The target is an SgcJ/EcaC family oxidoreductase from Myxococcota, or possibly one domain of it.

Target sequence: MASSASQAGAEDTTTPSTDEKAIRDLVEAWAQAVRDGDMDGVLAHHTMDVVMFDVPLPLQRTGLAAYRAAWEPFLSGGPHRGFTLGELSITAGGAAAFCHALVRVGDENDFAVRLTLGLVKARGRWLIAHEHHSAPLAEG

Starting binder sequence: QRKRFADMTEEELKDFLADKVRKKGTGGPLNPYFIAWLAQNVMHAKRIVKRAHGGSEEAAEAFLREALAELRKVFKRPEDFEELLKEVRELQ

Predicted starting complex, target first:
């Protein structure tokens, strides 16, 4: 969905729908890999030096090996067919983008994770460079 | 649900935390994100209790032991409860 025309100039609006669509397809492919328990698919869309902030300790994880380790316990429990992204919102520039969504995991209706992704475009491909999962405390 | 932990009794806090586990409904492995999140809430409740008792470490530790004892009763898999304990230790 293209943004409305900017007052700033003509060059600013036509690219976002192409990049936005590519990022949406990438994020949905990533989510599908999670649902399938497909570790290779989960890793495939990330930079080698990805930084992850996750709900469990440690404070951060850096690199694909650490990223894989974060997902191993979750994926070893089998498929997560109810893993869904709601409210996916994408903001794309020419070489960098970010998006955010609300993650649901199966029938855990009163527990949701906030997802924020930072993406970079390298050699014509979008890749996730930063992945942040957070969940608020139960009160309030 | 808008009730704050500071407005709950210790018994209500223990029940509230245990109820999060009861509501999962399945016998399979619990989501590790849920376990980490639950550990954070246990420690948040402990801090609330400590404050309510004038900063008493004794009161806080007693609450923690009691809350974990109640949680142990409702966890279906010992492995998941051991993961909760690990997360709680890391937060201390």
């Amino acid at each position: 969905m293209a943004s409305s025309a900017s007052q700033a100039g003509a060059e600013d609006t036509t690219t976002p729908s192409t990049d936005e669509k590519a990022i949406r397809d990438l994020v949905e492919a990533w989510a599908q890999a999670v649902r399938d328990g497909d570790m290779d698919g989960v890793l495939a869309h990330h930079t080698m030096d990805v930084v992850m902030f996750d709900v469990p300790l440690p404070l951060q994880r850096t690199g694909l090996a650490a990223y894989r380790a974060a997902w191993e316990p979750f994926l070893s429990g089998g498929p997560h067919r109810g893993f869904t992204l709601g409210e996916l919102s994408i903001t794309a520039g020419g070489a960098a983008a970010f998006c955010h969504a609300l993650v649901r995991v199966g029938d855990e209706n009163d527990f949701a994770v906030r997802l924020t992704l930072g993406l970079v475009k390298a050699r014509g491909r979008w890749l996730i460079a930063h992945e942040h999962h957070s969940a608020p405390l139960a009160e309030g | 649900q808008r009730k704050r932990f500071a407005d709950m009794t210790e018994e209500e806090l223990k029940d509230f935390l245990a109820d999060k586990v009861r509501k999962k409904g399945t016998g399979g492995p619990l989501n590790p994100y849920f376990i980490a999140w639950l550990a954070q809430n246990v420690m948040h409740a402990k801090r609330i209790v400590k404050r309510a008792h004038g900063g008493s470490e004794e009161a806080a530790e007693a609450f923690l032991r009691e809350a974990l004892a109640e949680l142990r009763k409702v966890f279906k898999r010992p492995e998941d409860f051991e993961e909760l304990l690990k997360e709680v230790r890391e937060l201390q």

None of these binders has been made or assayed, so every structure and every effect on binding is a computed prediction.

## Design 1

With P to A at position 32 and L to F at position 91, the binder is predicted to hold the target far less firmly than the starting design, our first incumbent. The binder's P32, in helix 2, rests against the target's P73 and F74, while its L91 only grazes target L57. The variant cannot be placed reliably. Losing the proline's fit against those rings could be responsible, but so could the bulkier phenylalanine.

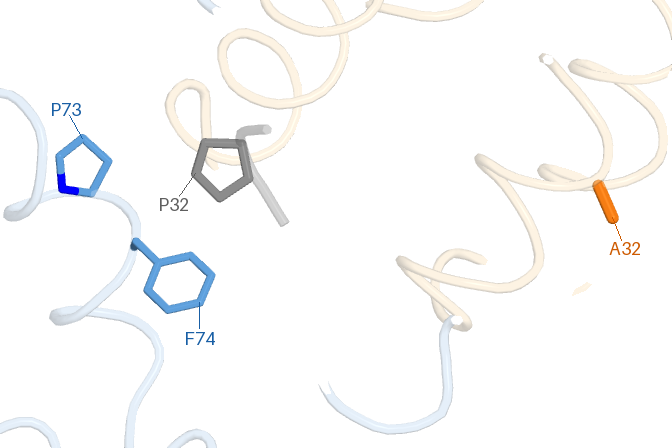
P to A at position 32, laid onto the incumbent's pose near P73 and F74, with the old side chain gray, the new one orange and target residues blue. These views use one predicted model apiece and draw its polar contacts as dashes; some don't hold up in repeat predictions, and the text doesn't count them.

## Design 2

For E to R at position 87 with E to A at position 90, the computed verdict is worse binding. These helix 4 glutamates lie against the target's P56 and L57, respectively. One substitution reverses a charge and the other shortens a side chain, and with no trustworthy pose I cannot separate their effects.

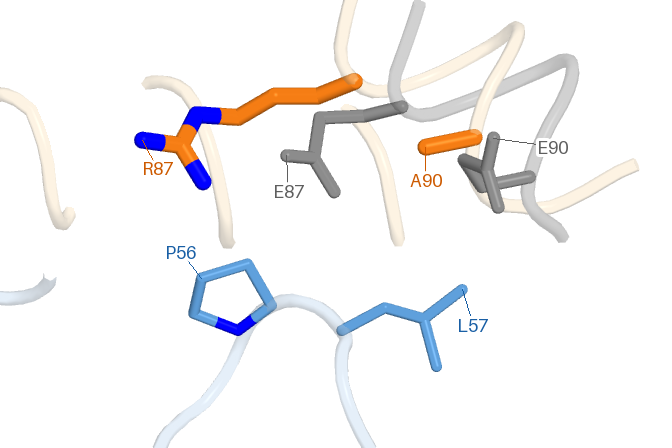
E to R at position 87 and E to A at position 90, with target P56 and L57.

## Design 3

The variant with A to T at position 36 shows much poorer predicted binding. In the incumbent, this helix 2 alanine sets its methyl group against the target's V55 and P56. Threonine yields no dependable complex. I suspect the spot is too tight for a branched, partly polar side chain, which is also less comfortable in a helix.

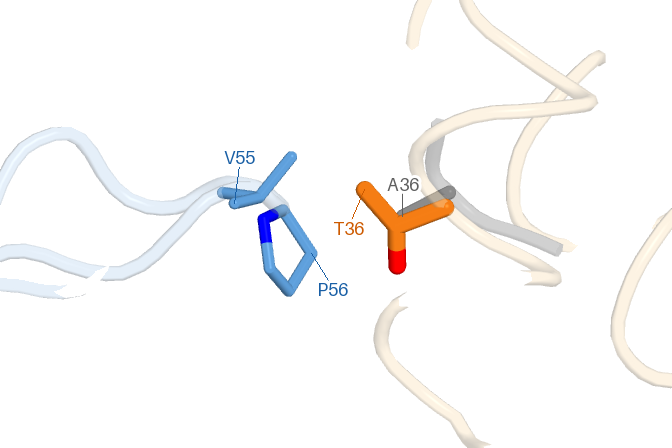
A to T at position 36, beside target V55 and P56.

## Design 4

Set against the incumbent, the variant with H to E at position 44 is modelled as a far weaker binder. The histidine, farther along helix 2, touches the target's L137 and hydrogen bonds to its E139. The variant's placement is uncertain, but putting one carboxylate beside another suggests charge repulsion.

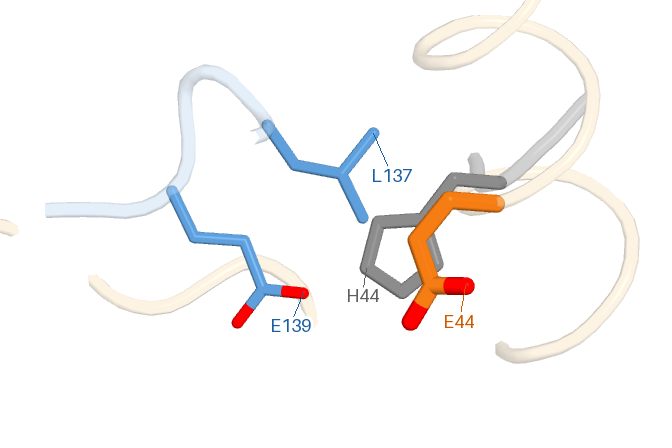
H to E at position 44, with target L137 and E139.

## Design 5

Introducing N to S at position 31 and N to A at position 41 should make binding much weaker. The binder's N31, just before helix 2, touches target F74 and hydrogen bonds to E108. Its N41 lies against target L137 and A138 and bonds to the A138 backbone. Both substitutions remove an amide that makes a hydrogen bond, and no convincing pose remains; either or both could be the cause.

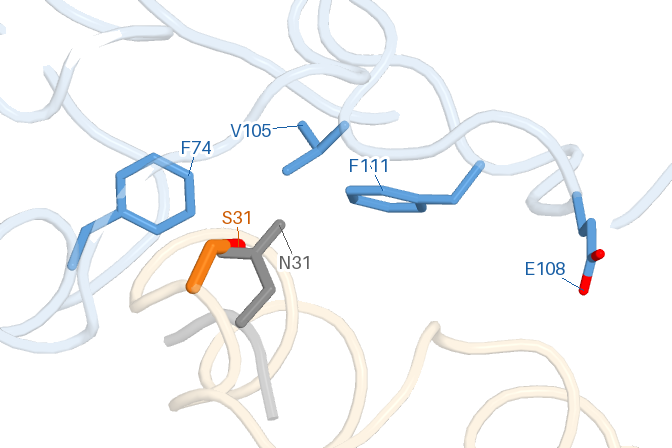
N to S at position 31, with target F74, V105, E108 and F111.

## Design 6

Predicted binding with F to N at position 5 resembles that of the incumbent. The phenylalanine, in the binder's opening loop, leans on target E139 and bonds to it through the backbone. Asparagine instead hydrogen bonds to the backbone of target A138 and G140. The binder's F16 picks up target E139 and G140, while its H44 lets go of E139, so this edge of the interface seems able to trade contacts. The incumbent stays.

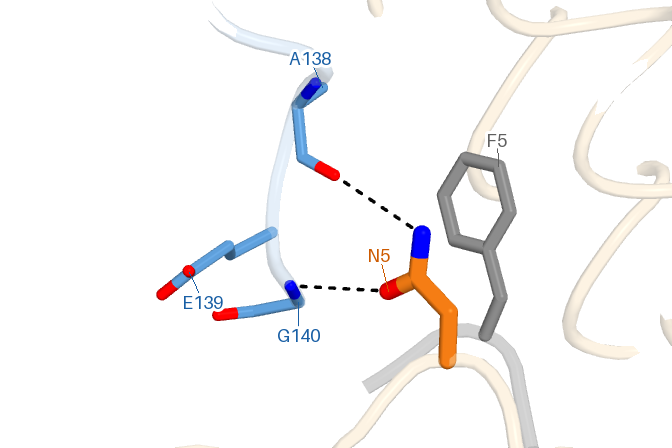
F to N at position 5, near target A138, E139 and G140.

## Design 7

With Y to W at position 33, the binder is predicted to grip the target far more firmly. The tyrosine, in helix 2, contacts the target's D54, P56, F111 and H133, hydrogen bonding to the last. Tryptophan gives up P56 but keeps F111 and H133 and reaches V55, W71, F74, F83, V103, V105 and V113, with hydrogen bonds modelled to D54 and H133. The binder's P29 also meets target G77.

My reading is that tyrosine underfills a hydrophobic pocket. The larger indole reaches its aromatic and aliphatic lining while still offering an NH to polar neighbours. This design becomes the incumbent.

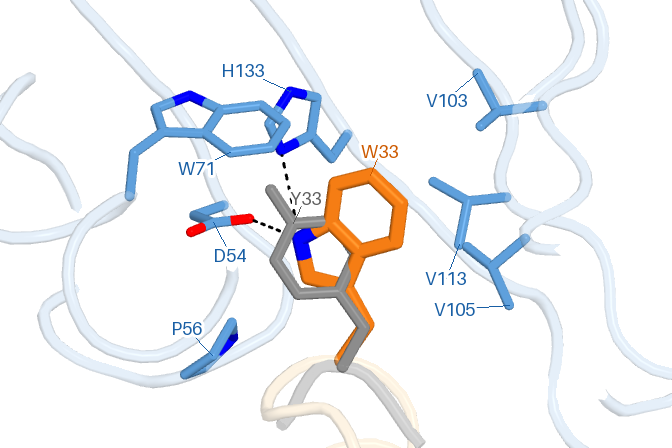
Y to W at position 33, among target D54, P56, W71, V103, V105, V113 and H133.

## Design 8

For F to L at position 5 with A to D at position 36, the prediction is much worse binding. The binder's F5 sits against target E139 and its A36 against V55 and P56, but the variant finds no reliable pose. Since position 5 accepted asparagine and position 36 rejected threonine, I suspect the aspartate, a charge pressed onto a nonpolar surface. The pairing leaves that unproven.

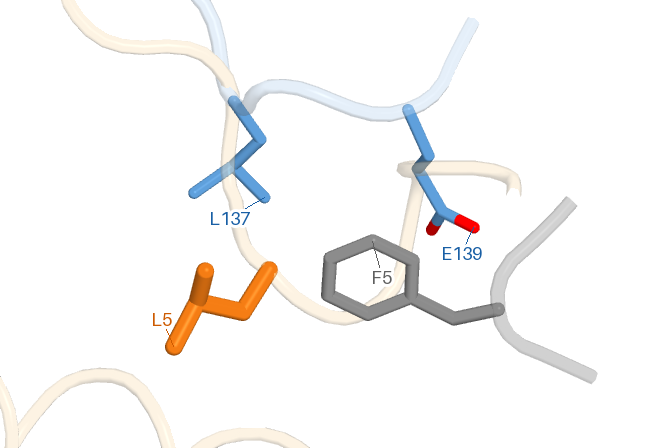
F to L at position 5, laid onto the incumbent's pose near target L137 and E139.

## Design 9

The variant with R to P at position 4 and A to G at position 36 shows essentially unchanged predicted binding. Arginine and proline alike only brush target E139. Glycine loosens the contact with target V55 and P56, while the binder's E87 gains a hydrogen bond to the target's L57 backbone, which may compensate. Neither substitution is kept.

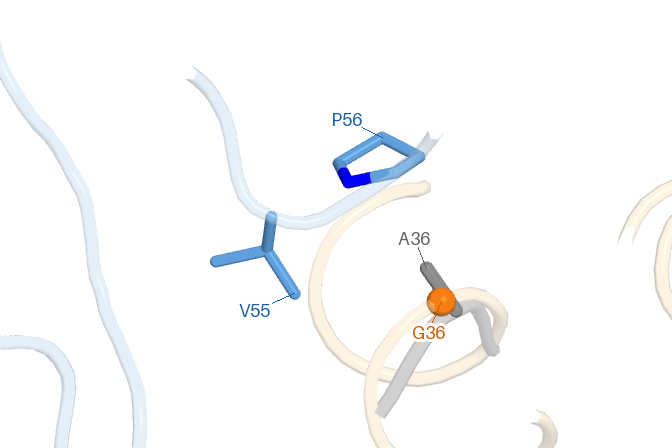
A to G at position 36, beside target V55 and P56.

## Design 10

Compared with the incumbent, the variant with F to I at position 16 and G to S at position 28 is expected to be a much weaker binder. The binder's F16, in helix 1, rests on target A138, whereas G28 is a loop residue with no lasting contact. The variant cannot be docked with confidence. Isoleucine may not replace the ring's packing, or the loop may need glycine's backbone freedom.

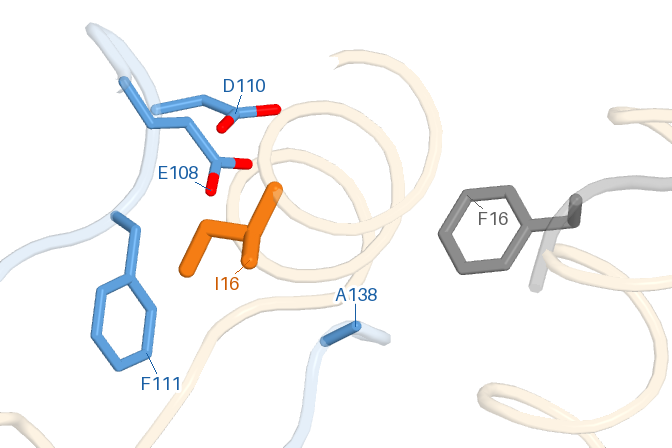
F to I at position 16, laid onto the incumbent's pose with target E108, D110, F111 and A138.

## Design 11

Adding K to L at position 24 and F to L at position 34 should leave binding about the same. The lysine, in a binder loop, now lies against target E108 without the salt bridge it made at the start; leucine merely skims target N109. At position 34, leucine maintains phenylalanine's contact with target F111, suggesting that an aliphatic side chain can serve here. The incumbent is retained.

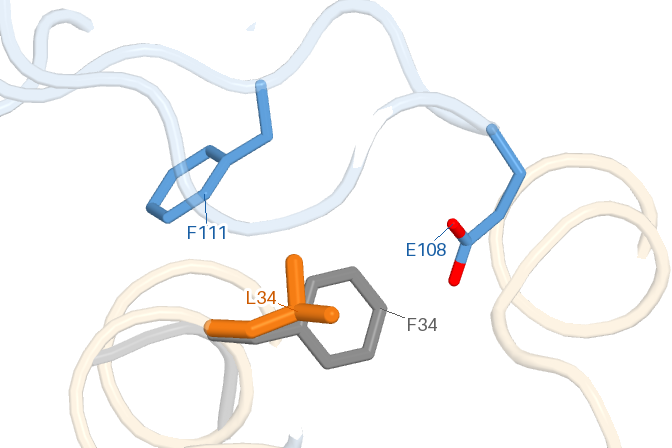
F to L at position 34, with target E108 and F111.

## Design 12

Computed binding with K to H at position 24 and N to S at position 41 trails that of the incumbent. Histidine loses the lysine's contact with target E108. Serine keeps the asparagine's hydrogen bond to the target's A138 backbone but no longer reaches L137.

The pose also shifts: the binder's F5 and F16 leave target E139 and A138, its F63 engages E139 and G140, and its P29 meets H80. Keeping one hydrogen bond is apparently not enough to keep the arrangement, though either substitution could drive the move.

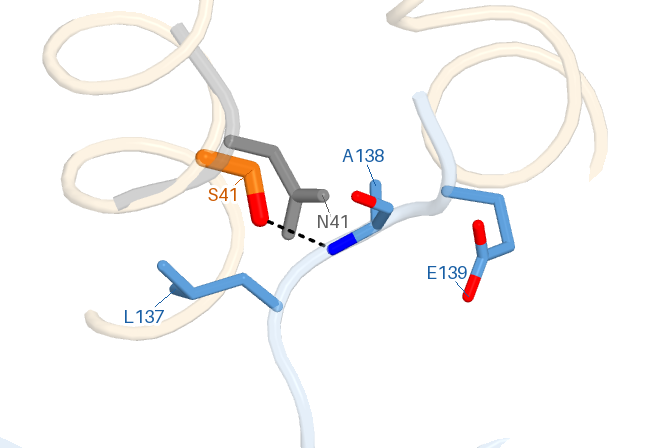
N to S at position 41, near target L137, A138 and E139.

## Design 13

With K to R at position 24 and E to M at position 87, the binder is predicted to hold the target more firmly. Where lysine simply touches target E108, arginine forms salt bridges with both E108 and D110, as its broad guanidinium group is well shaped to do. Methionine skims target P56, much as the glutamate skims P56 and L57.

Elsewhere, the binder's F16 gains target G140 and its P29 moves from G77 to P79, while its N31 leaves F74 and its F5 loses the backbone bond to E139. The salt bridges are the most visible explanation, but removing a negative charge may also help. Both substitutions pass into the new incumbent.

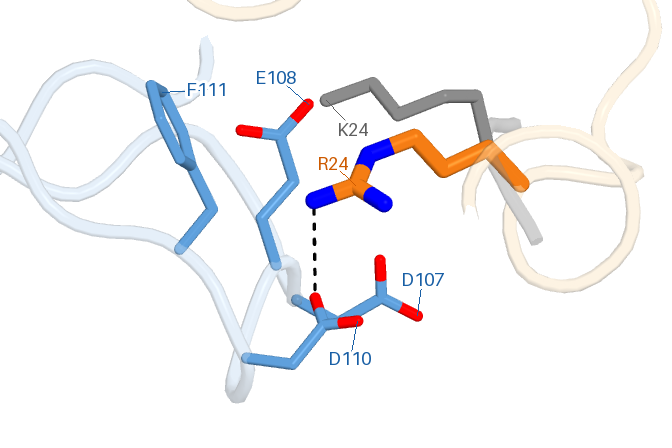
K to R at position 24, with target D107, E108, D110 and F111.

## Design 14

For R to E at position 89, the prediction is no real difference. Neither side chain at this helix 4 position makes sustained contact with the target, which probably explains why reversing the charge matters so little. The incumbent keeps its arginine.

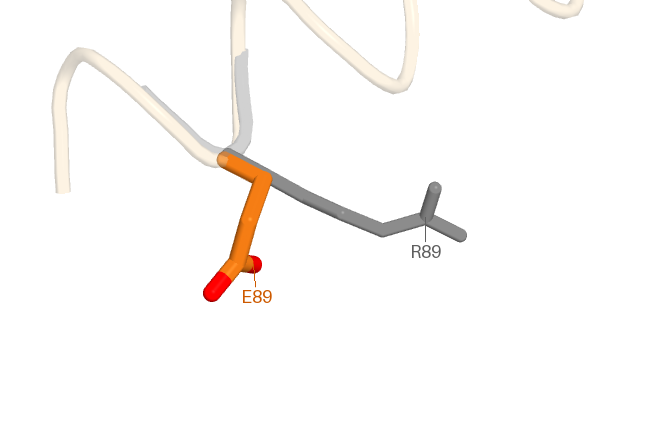
R to E at position 89, with no target residue close enough to draw.

## Design 15

The variant with A to V at position 18 and A to G at position 36 shows far poorer predicted binding. Position 18, in helix 1, stays clear of the target with either residue. Glycine loses target P56 and only grazes V55. Nearby, the binder's P29 leaves target P79 and its N31 swaps V105 for F74, while its W33 gains V105 and its M87 settles on P56. The missing methyl may matter, but valine could also disturb the binder's own fold.

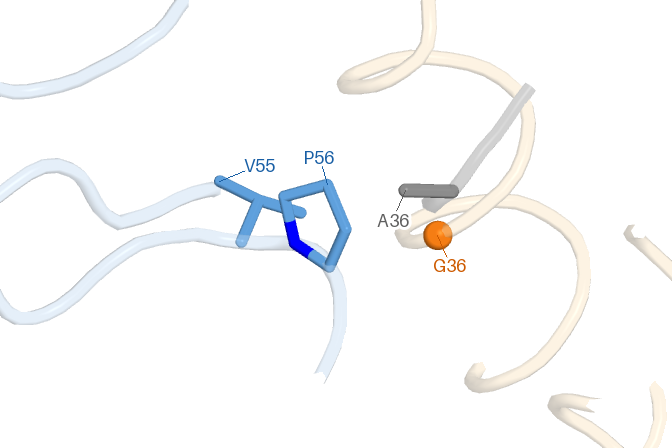
A to G at position 36, next to target V55 and P56.

## Design 16

Set against the incumbent, the variant with K to R at position 50 is modelled as an equivalent binder. This conservative substitution in helix 2 preserves the charge, and neither residue engages the target. It is not carried forward.

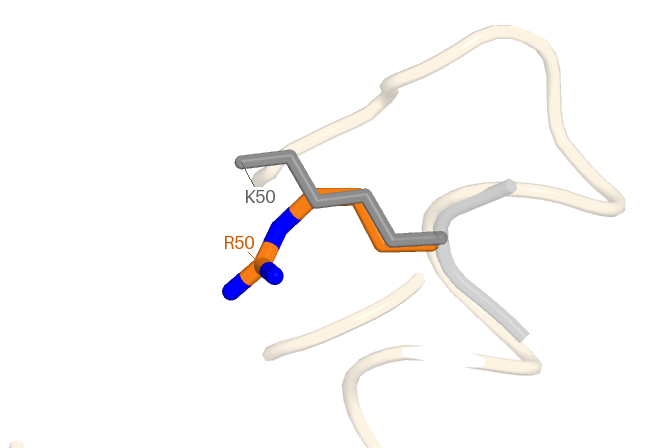
K to R at position 50, where no target residue is near enough to show.

## Design 17

Adding R to P at position 4 and A to G at position 36 to the present incumbent should make binding much weaker. Proline loses the arginine's faint contact with target E139, and glycine hardly reaches V55 and P56. The shifts of design 15 recur, and the binder's W33 also loses target F74.

This same pair was neutral in design 9, before R24 and M87 arrived. Methionine cannot make the side-chain hydrogen bond that E87 supplied there, which might explain the difference. Tolerance of a substitution can depend on the rest of the binder.

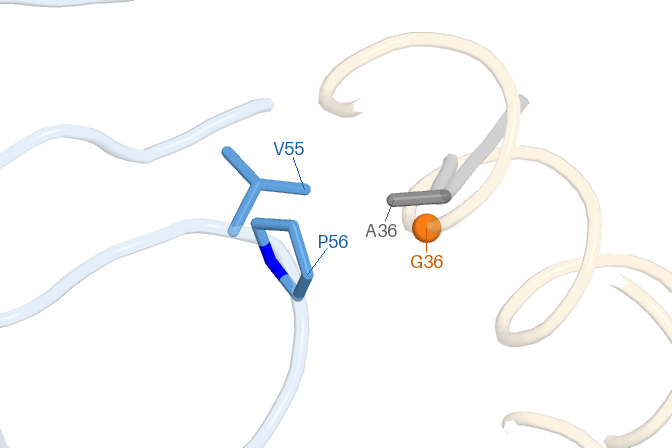
A to G at position 36, shown with target V55 and P56.

## Design 18

Predicted binding with Q to G at position 1 and A to G at position 36 falls far behind that of the incumbent. Position 1 makes no persistent contact either way, and G36 again only brushes target V55 and P56. The binder's P29 and N31 shift as before, and its F16 loses target G140, although its F5 regains the bond to E139 and its W33 reaches V105.

Glycine 36 is common to designs 15, 17 and 18, so it is the likely culprit on this background, though never tried alone. It both removes packing and tends to destabilize helices.

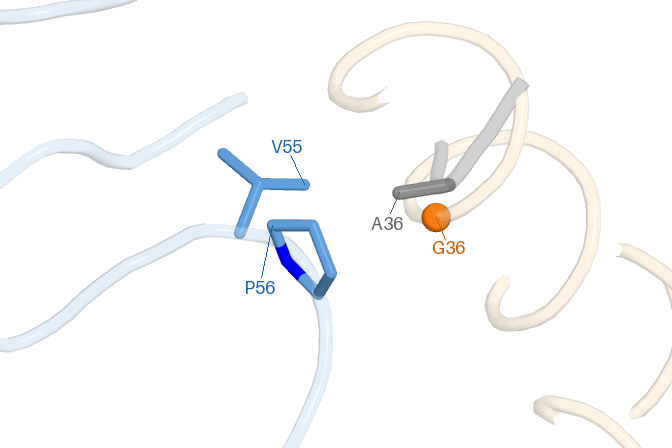
A to G at position 36, alongside target V55 and P56.

## Design 19

With N to M at position 31 and F to L at position 34, the binder is predicted to hold the target much less firmly. Methionine keeps the asparagine's contact with target V105 and adds F74, but loses the hydrogen bond to E108. Leucine still meets target F111. The binder's P29, W33 and L91 lose target P79, F74 and L57, respectively, while its H44 regains a bond to E139. Since L34 was tolerated in design 11, I lean toward blaming the lost amide, though the background has changed.

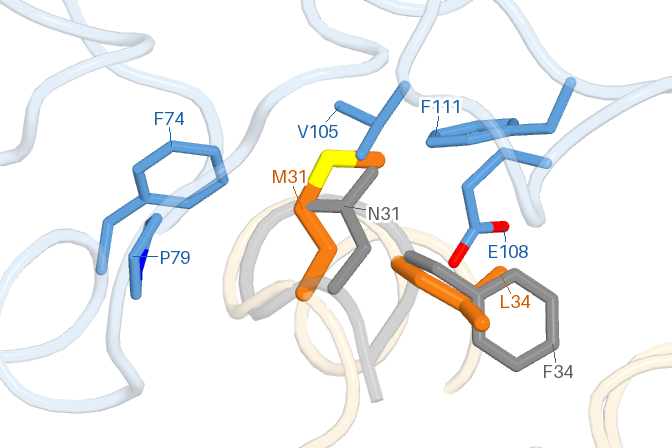
N to M at position 31 and F to L at position 34, with target F74, P79, V105, E108 and F111.

## What this target wants

The best design overall is design 13, carrying K to R at position 24, Y to W at position 33 and E to M at position 87. It has a confidently modelled interface and is predicted to bind far better than the starting design.

Final binder sequence: QRKRFADMTEEELKDFLADKVRKRGTGGPLNPWFIAWLAQNVMHAKRIVKRAHGGSEEAAEAFLREALAELRKVFKRPEDFEELLKMVRELQ

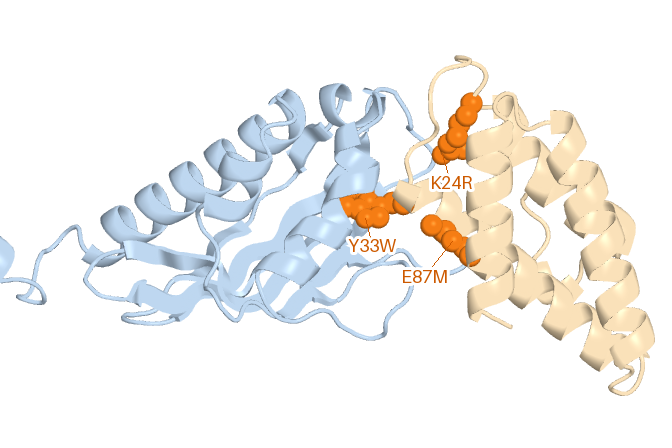
The whole final complex, with the target pale blue, the binder pale orange and the side chains that differ from the start as orange spheres.

The predictions favor an interface centred on the binder's helix 2, above all a tryptophan at position 33 that fills the target's hydrophobic pocket and hydrogen bonds to D54. Around it, they favor alanine at 36 against target V55 and P56, and a hydrophobic residue at 34 against F111. The binder's P32 covers target P73 and F74, though it was only changed in a pair. Its W37 and Q40, never varied, bond to the target backbone at P136 and V55.

Along the target's acidic loop, the models favor positive charge and hydrogen bond donors: R24 for E108 and D110, K20 for D110, and N31 for E108. Along its L137 to G140 tail, they favor keeping the binder's F16, N41 and H44. The evidence for positions 16, 24, 31 and 41 comes from paired substitutions and is less certain. Positions 5, 50 and 89 each tolerate the single substitution tried.

The predictions argue against branching or charge at position 36, glycine there once R24 and M87 are present, an acid at 44 near target E139, and giving up the asparagines at 31 and 41.